The binder covered a mixed surface on RimI, the bacterial acetylase of ribosomal protein S18: a hydrophobic patch with a largely acidic rim, an adjoining loop with exposed backbone, and a region where arginines surround nonpolar and aromatic side chains.

Target sequence: MDERFNFRPARAADVAAVVSLLHDDELGRHRERPGDPAYDTAFAEIASDPNQLLVVAELDGEIVGTLQLSFIAGLSHVGTKRAQLEAVRVGSEYRGLGIGGRMCEWAISVARERGAGQVQLTSDSGRTAAHRFYERLGFSATHVGMKLSLD

Starting binder: SANINTPAGVAEALARKRAETKRLAKNKTAGGDFEALRIFIILRKIKRAVLAANGPEQSKFLKEIDDLLAQLKKLSKAKRKLGGDDGDDDDDDQ

Folding the sequences together gives this model.
Amino acid sequence: MDERFNFRPARAADVAAVVSLLHDDELGRHRERPGDPAYDTAFAEIASDPNQLLVVAELDGEIVGTLQLSFIAGLSHVGTKRAQLEAVRVGSEYRGLGIGGRMCEWAISVARERGAGQVQLTSDSGRTAAHRFYERLGFSATHVGMKLSLD
Amino acid sequence: SANINTPAGVAEALARKRAETKRLAKNKTAGGDFEALRIFIILRKIKRAVLAANGPEQSKFLKEIDDLLAQLKKLSKAKRKLGGDDGDDDDDDQ
């Protein structure tokens, strides 16, 4: 039996586990609501969109990490396609083992295979450990992320 | 392979993983953090079996397992090419 973890697209059956990973976090505990039917609706939208890829890291049948890639077509930079990396999570029991780095490296390789010329992300300005993590993966903090609430 | 449904099988499996962990601590080759992950996976399986059995030696086994799990996290960090802080492997950017 292969006891390595593997990375694959999420299935509908994985949604509860993915939401648990999002909730297993300082910010996520106050933001996420496990069991809310909105997650199944959001997953159906993701699964039907060829420019969305929700990924799980699977370890011996257990979902231990997740991330999401969005593929963005553009005219600028001579038609360069971009991939956006979001919601990177590793289960708290599995942190400190290099899973996050491997998962992101895999996601970068998928983005390259799909013709993206660049991978981008935003990270909360107060998360300095996360900034160092992405810098070690080769990201450069050359831009400012700006958000406007539309509620 | 050891039968982790019995206390003797658990003890044998743990002795094997302890030896593998000790060997990993001495080994300076690249990729050792991936080996640490493989050992960690198997120890988690053993831990689940110990909890499910709820046997008379449960507390002893759990302590040994948790000590090895903690040691493997330290070894994994020391061997990783990407290096860094304790929080480097997980991130929440949303």

All structures and effects on binding described here were computed, and none was measured.

On the binder's second helix, Leu37 and Phe40 covered target Phe5, Tyr94, Leu97 and Ile99. Its third helix lay against the target loop around Arg95 and Leu97, and its acidic tail reached the arginines. Each candidate was compared with the reference, meaning the best design up to that point, and its changes were kept only if it came out ahead.

F34L+R44F was predicted to be tolerated, with no net gain. Leucine rested against target Arg102 as phenylalanine had. Binder Phe44 gave up a salt bridge to target Glu93 while packing on both Glu93 and Tyr94, possibly an even trade.

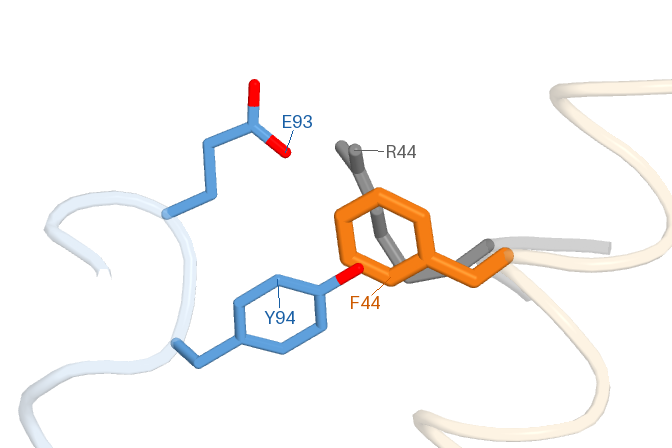
R44F beside target Glu93 and Tyr94, with the old side chain gray, the new one orange and target residues blue. Throughout, dashed lines are the polar contacts of just the one model drawn; a bond that most other predictions lack is treated as absent in the text.

I42N+K73A came out far behind in the prediction. Binder Ile42 had no stable contact, whereas Lys73 had hydrogen-bonded to the backbone of target Arg95 and packed against Leu97. Alanine cannot supply that bond, a plausible cause, although no reliable pose emerged and neither change was tested alone.

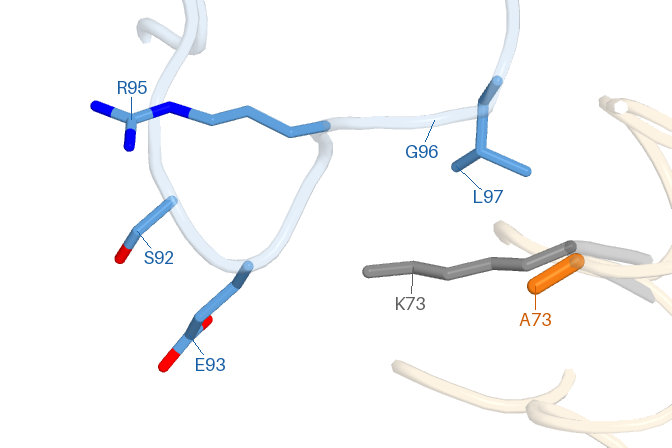
K73A overlaid on the reference pose, near target Glu93, Arg95 and Leu97.

K73G+D92S was expected to reduce affinity sharply. It removed Lys73 again, along with the charge through which binder Asp92 paired with target Arg31, Arg89 and Arg127. The binder could not be placed with confidence, but the repeated setback suggested that the lysine mattered. Glycine may also have weakened the helix.

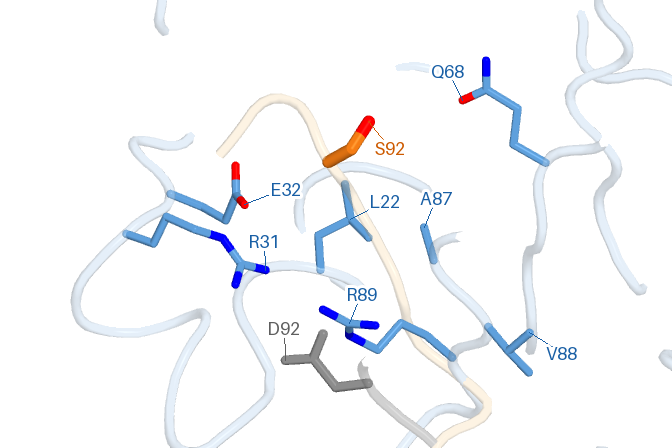
D92S overlaid on the reference pose, near target Arg31, Val88 and Arg89.

L82M+Q94M finished level in the prediction. Binder position 82 still lacked a steady partner, while Met94 packed on target Glu86, where glutamine had only grazed the surface. The pose shifted and binder Asp92 lost its salt bridge to target Arg89, perhaps cancelling any benefit.

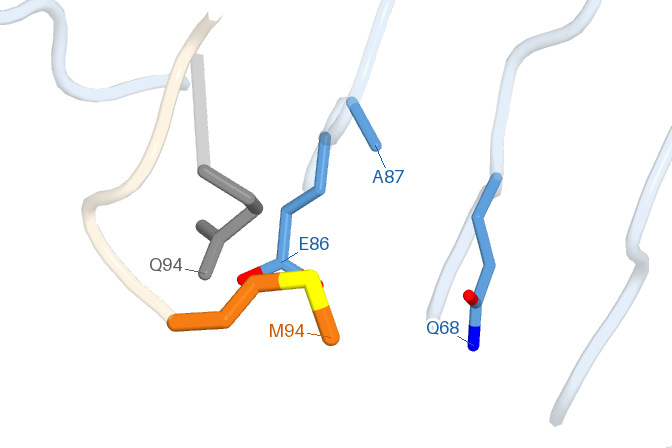
Q94M near target Gln68, Glu86 and Ala87, with the old binder overlaid on the new pose.

F40L+D90A was predicted to be damaging. Binder Phe40 had covered target Tyr94 and Leu97, and Asp90 had touched target Val90 and formed a salt bridge with Arg95. Losing the aromatic surface may have mattered, but without a dependable pose the two effects could not be separated.

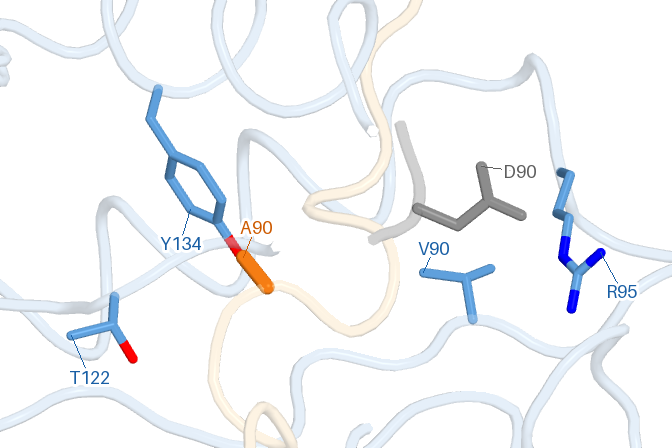
D90A overlaid on the reference pose, near target Val90 and Arg95.

L37F+G84A+Q94A fell behind in the prediction. Binder Leu37 had nestled among target Phe5, Leu97 and Ile99, whereas the two tail residues made only glancing contacts. A rigid ring might fit that patch poorly, though the new pose was too uncertain to show it.

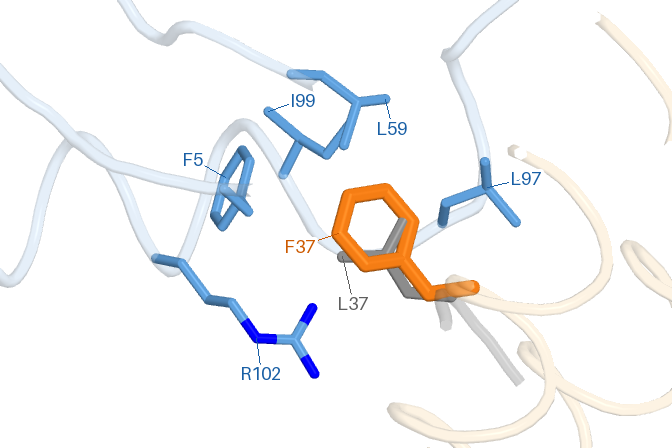
L37F among target Phe5, Leu59, Leu97 and Ile99.

For I42H+D85W, the expected loss of affinity was large. Binder Ile42 had no regular partner, and Asp85 only brushed target Arg136. Those sparse contacts did not explain the result, and the candidate had no trustworthy pose.

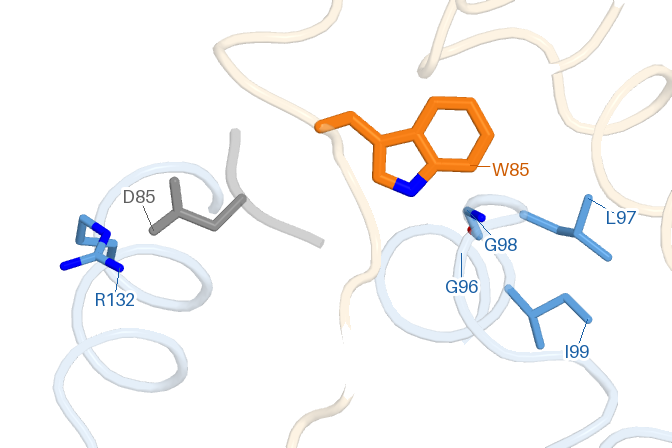
D85W overlaid on the reference pose, near target Gly96 to Ile99 and Arg132.

R48K+D90G left predicted affinity about the same. Lysine preserved the salt bridge to target Glu62, though not the hydrogen bond to Tyr94. Binder Gly90 exchanged contacts with target Val90 and Arg95 for a backbone hydrogen bond to Arg89. The aspartate thus seemed dispensable here, casting more suspicion on F40L in the earlier pair.

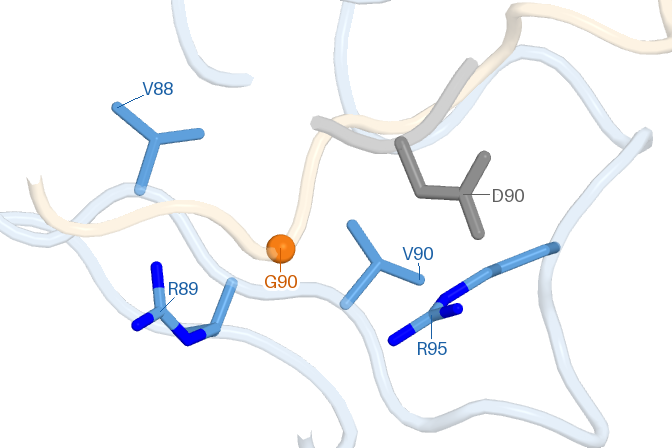
D90G near target Arg89, Val90 and Arg95, with the old binder overlaid on the new pose.

F34D+D92E was predicted to be neutral. Binder Asp34 formed a salt bridge with target Arg102 while its neighbour Asp33 lost one, so the pairing simply moved. In the tail, Glu92 lay against target Arg127 without the former salt bridges, suggesting that these had contributed little overall.

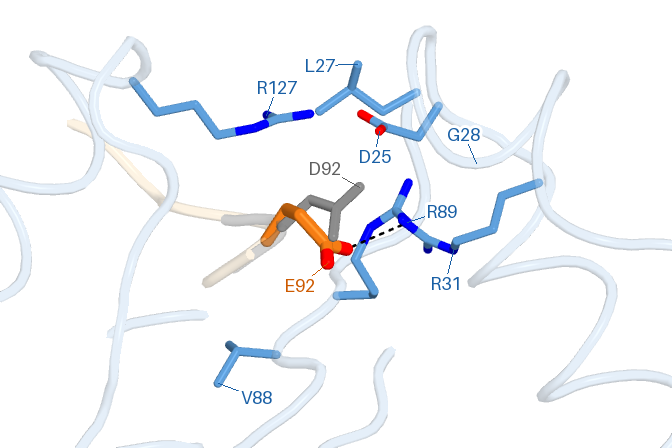
D92E near target Asp25, Arg31, Arg89 and Arg127.

F34L+D92Y came out ahead in the prediction and became the reference. Binder Leu34 maintained contact with target Arg102. Tyr92 left the arginines and the like-charged Asp25 of the target to pack on Val88 and Tyr134, adding a hydrogen bond between its backbone and that of Val88. Binder Lys73 also gained a bond to the backbone of target Glu93. Since F34L had appeared in a neutral candidate, aromatic packing was an appealing explanation, but the tyrosine was never tested alone.

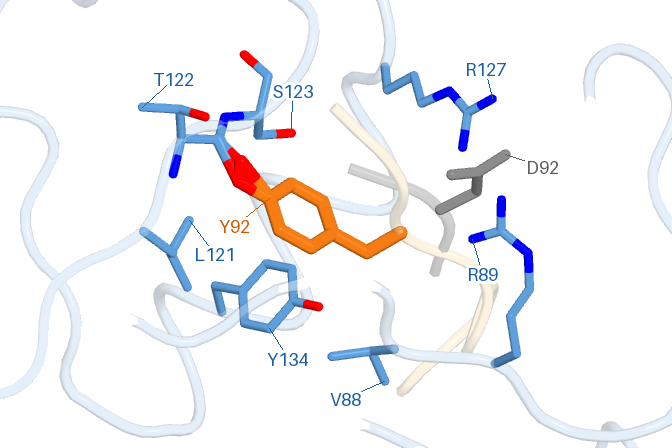
D92Y near target Val88, Arg89, Arg127 and Tyr134.

R44M+D93E was expected to enhance affinity and was carried forward. Methionine replaced a salt bridge to target Glu93 with packing across Glu93 and Tyr94. The binder's own Glu93 kept a salt bridge to target Arg89, lost the one to Arg31 and approached Asp25. Binder Arg80 also gained contacts with target Leu97. Better packing may have outweighed the less favorable charge pairing.

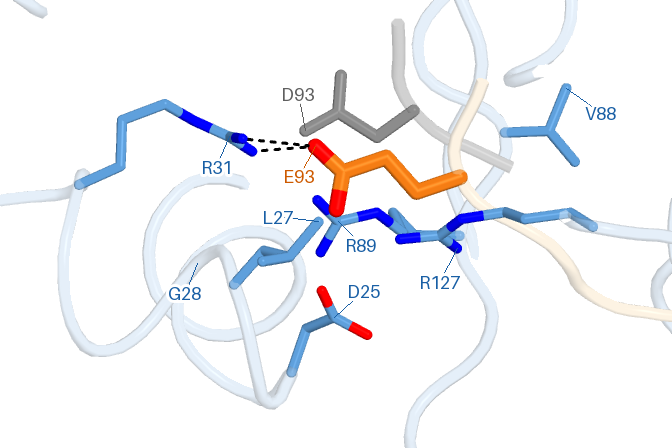
D93E near target Asp25, Arg31 and Arg89.

D89S+D91A was predicted to be tolerated but offered no advantage. Binder position 89 stayed peripheral, and Ala91 packed on target Val88, whereas aspartate had merely skimmed Phe133. Neither negative charge appeared essential in this setting.

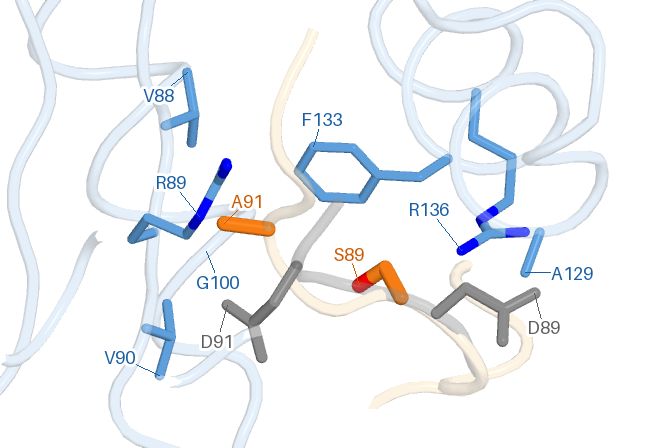
D91A and D89S near target Val88, Phe133 and Arg136.

With D86S+D89N, the prediction was again essentially unchanged. Binder position 86 remained in marginal contact with target Arg136, and Asn89 made a backbone hydrogen bond to the same residue. An extra bond from a presumably flexible stretch may have been worth little.

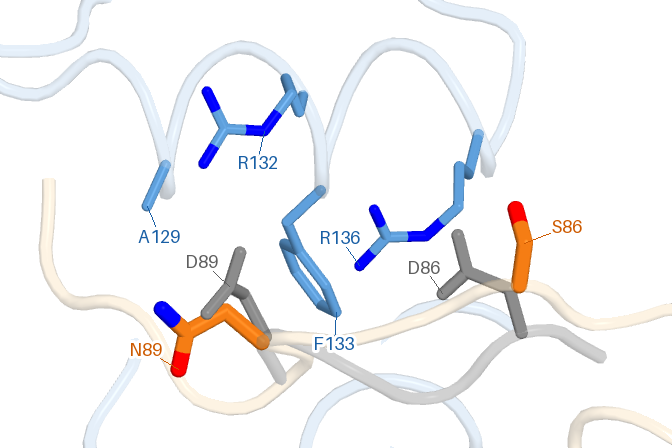
D89N and D86S near target Arg132, Phe133 and Arg136.

R38L+I41H was predicted to be advantageous, and both changes were kept. Binder Arg38 had hardly reached the target, while leucine packed against target Arg4 and removed a positive charge from its vicinity. Binder His41 retained isoleucine's contacts with target Leu59, Asp60, Glu62 and Tyr94, and added hydrogen bonds to Tyr94 and the Leu59 backbone. A ring that both packs and hydrogen-bonds plausibly suited this partly polar rim, although the gain belonged to the pair.

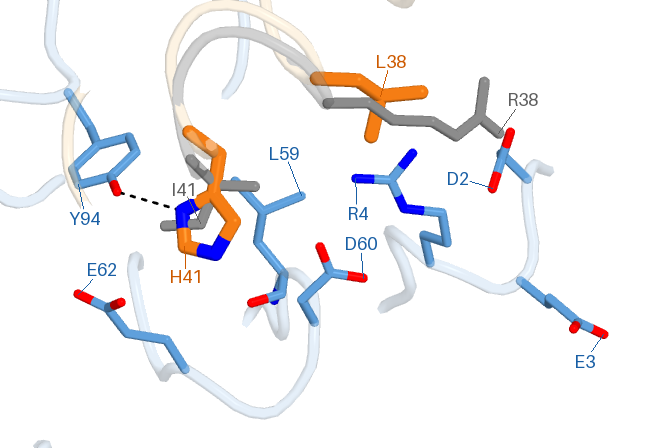
I41H and R38L near target Arg4, Leu59, Asp60 and Tyr94.

I42D+G55S+K79M moved ahead in the prediction and became the reference. Where isoleucine had been only loosely in touch, binder Asp42 formed a salt bridge with target Arg4, despite lying close to Asp60. Binder positions 55 and 79 had no persistent contact before or after. The salt bridge was the most visible explanation, but indirect effects of the other changes remained possible.

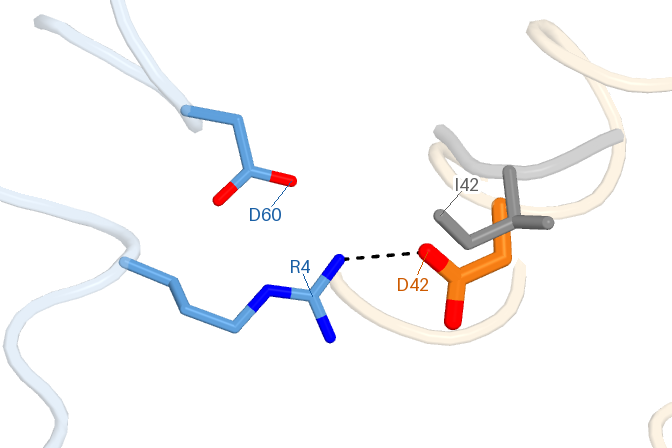
I42D near target Arg4 and Asp60.

L34V+R48K+E93N was expected to leave affinity much as it was. Binder position 34 switched from target Phe5 to Arg102, and lysine again paired with target Glu62. Binder Asn93 still lay on target Arg89 but lost the salt bridges to it and Arg31. Relief of repulsion from target Asp25, and a new pairing of binder Asp88 with target Arg132, may have compensated.

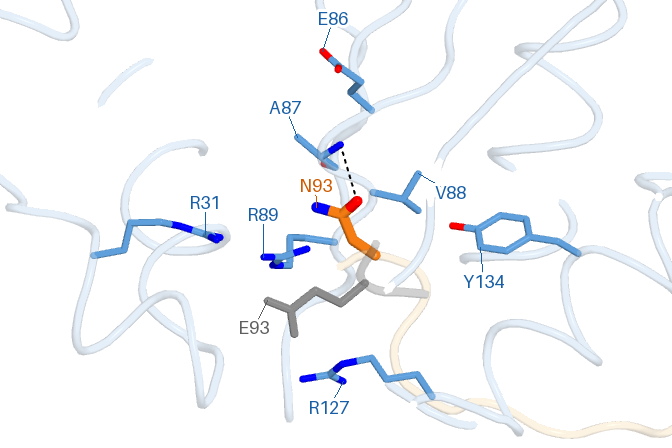
E93N near target Arg31, Arg89 and Arg127.

L37Q+M44K+R48A was predicted to be severely damaging. Binder Gln37 hydrogen-bonded to the backbone of target Leu97, but brought a polar group into the hydrophobic patch and lost leucine's contacts with Leu59 and Tyr94. Binder Lys44 restored a salt bridge to target Glu93, while Ala48 abandoned the one to target Glu62. The new polar bonds apparently could not repay these losses.

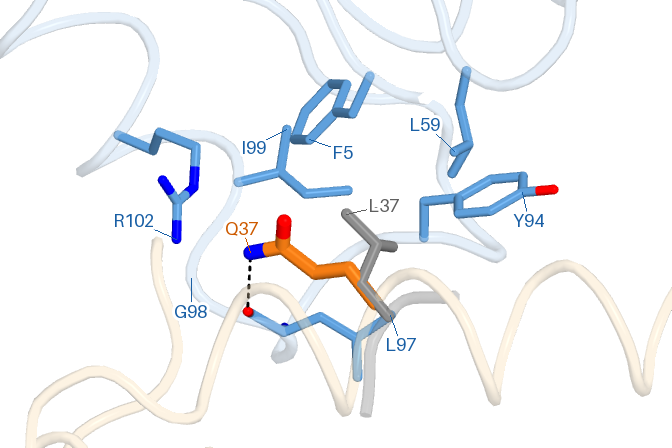
L37Q among target Phe5, Leu59, Tyr94, Leu97 and Ile99.

L37R+L72I was expected to reduce affinity. Like glutamine, arginine bonded to the backbone of target Leu97 and lost contact with Leu59 and Tyr94, and it also put a positive charge near Arg102. Binder position 72 only grazed target Leu97 in either form, making the loss of Leu37 the likelier cause.

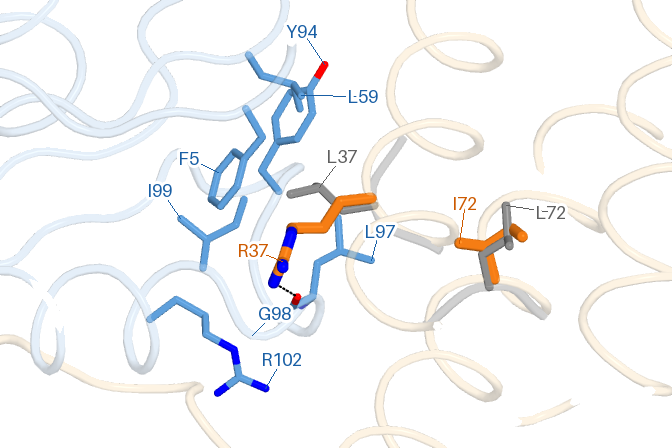
L37R and L72I near target Phe5, Leu97, Ile99 and Arg102.

The best design overall carried F34L+R38L+I41H+I42D+R44M+G55S+K79M+D92Y+D93E. It came out far ahead of the start in the prediction, with a confidently modelled interface.

Final binder: SANINTPAGVAEALARKRAETKRLAKNKTAGGDLEALLIFHDLMKIKRAVLAANSPEQSKFLKEIDDLLAQLKKLSKAMRKLGGDDGDDDDYEQ

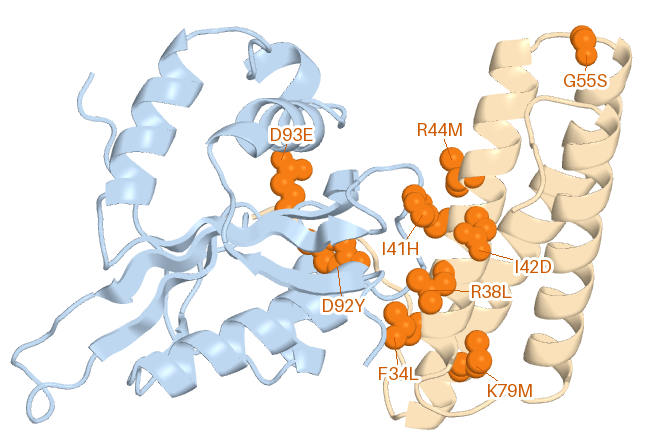
The whole final complex, with the target pale blue, the binder pale orange and side chains that differ from the start as orange spheres.

Against this surface, the predictions favored a nonpolar core, with binder Leu37 on the patch formed by target Phe5, Leu59, Tyr94, Leu97 and Ile99, and binder Phe40 alongside. Around it they favored Leu38 and Asp42 against target Arg4, a hydrogen-bonding His41 at target Tyr94, Met44 against target Glu93, and arginine or lysine at position 48 facing target Glu62. They also favored keeping binder Lys73 on the target loop's backbone and placing an aromatic residue at tail position 92 against target Val88 and its neighbours. Binder position 34 and several tail acids were permissive.

The predictions argued against polar, charged or aromatic replacements for binder Leu37, and against shortening Phe40, Arg48 or Lys73 to the small or nonpolar residues tried. Because every candidate combined changes, these preferences at individual positions remained inferences.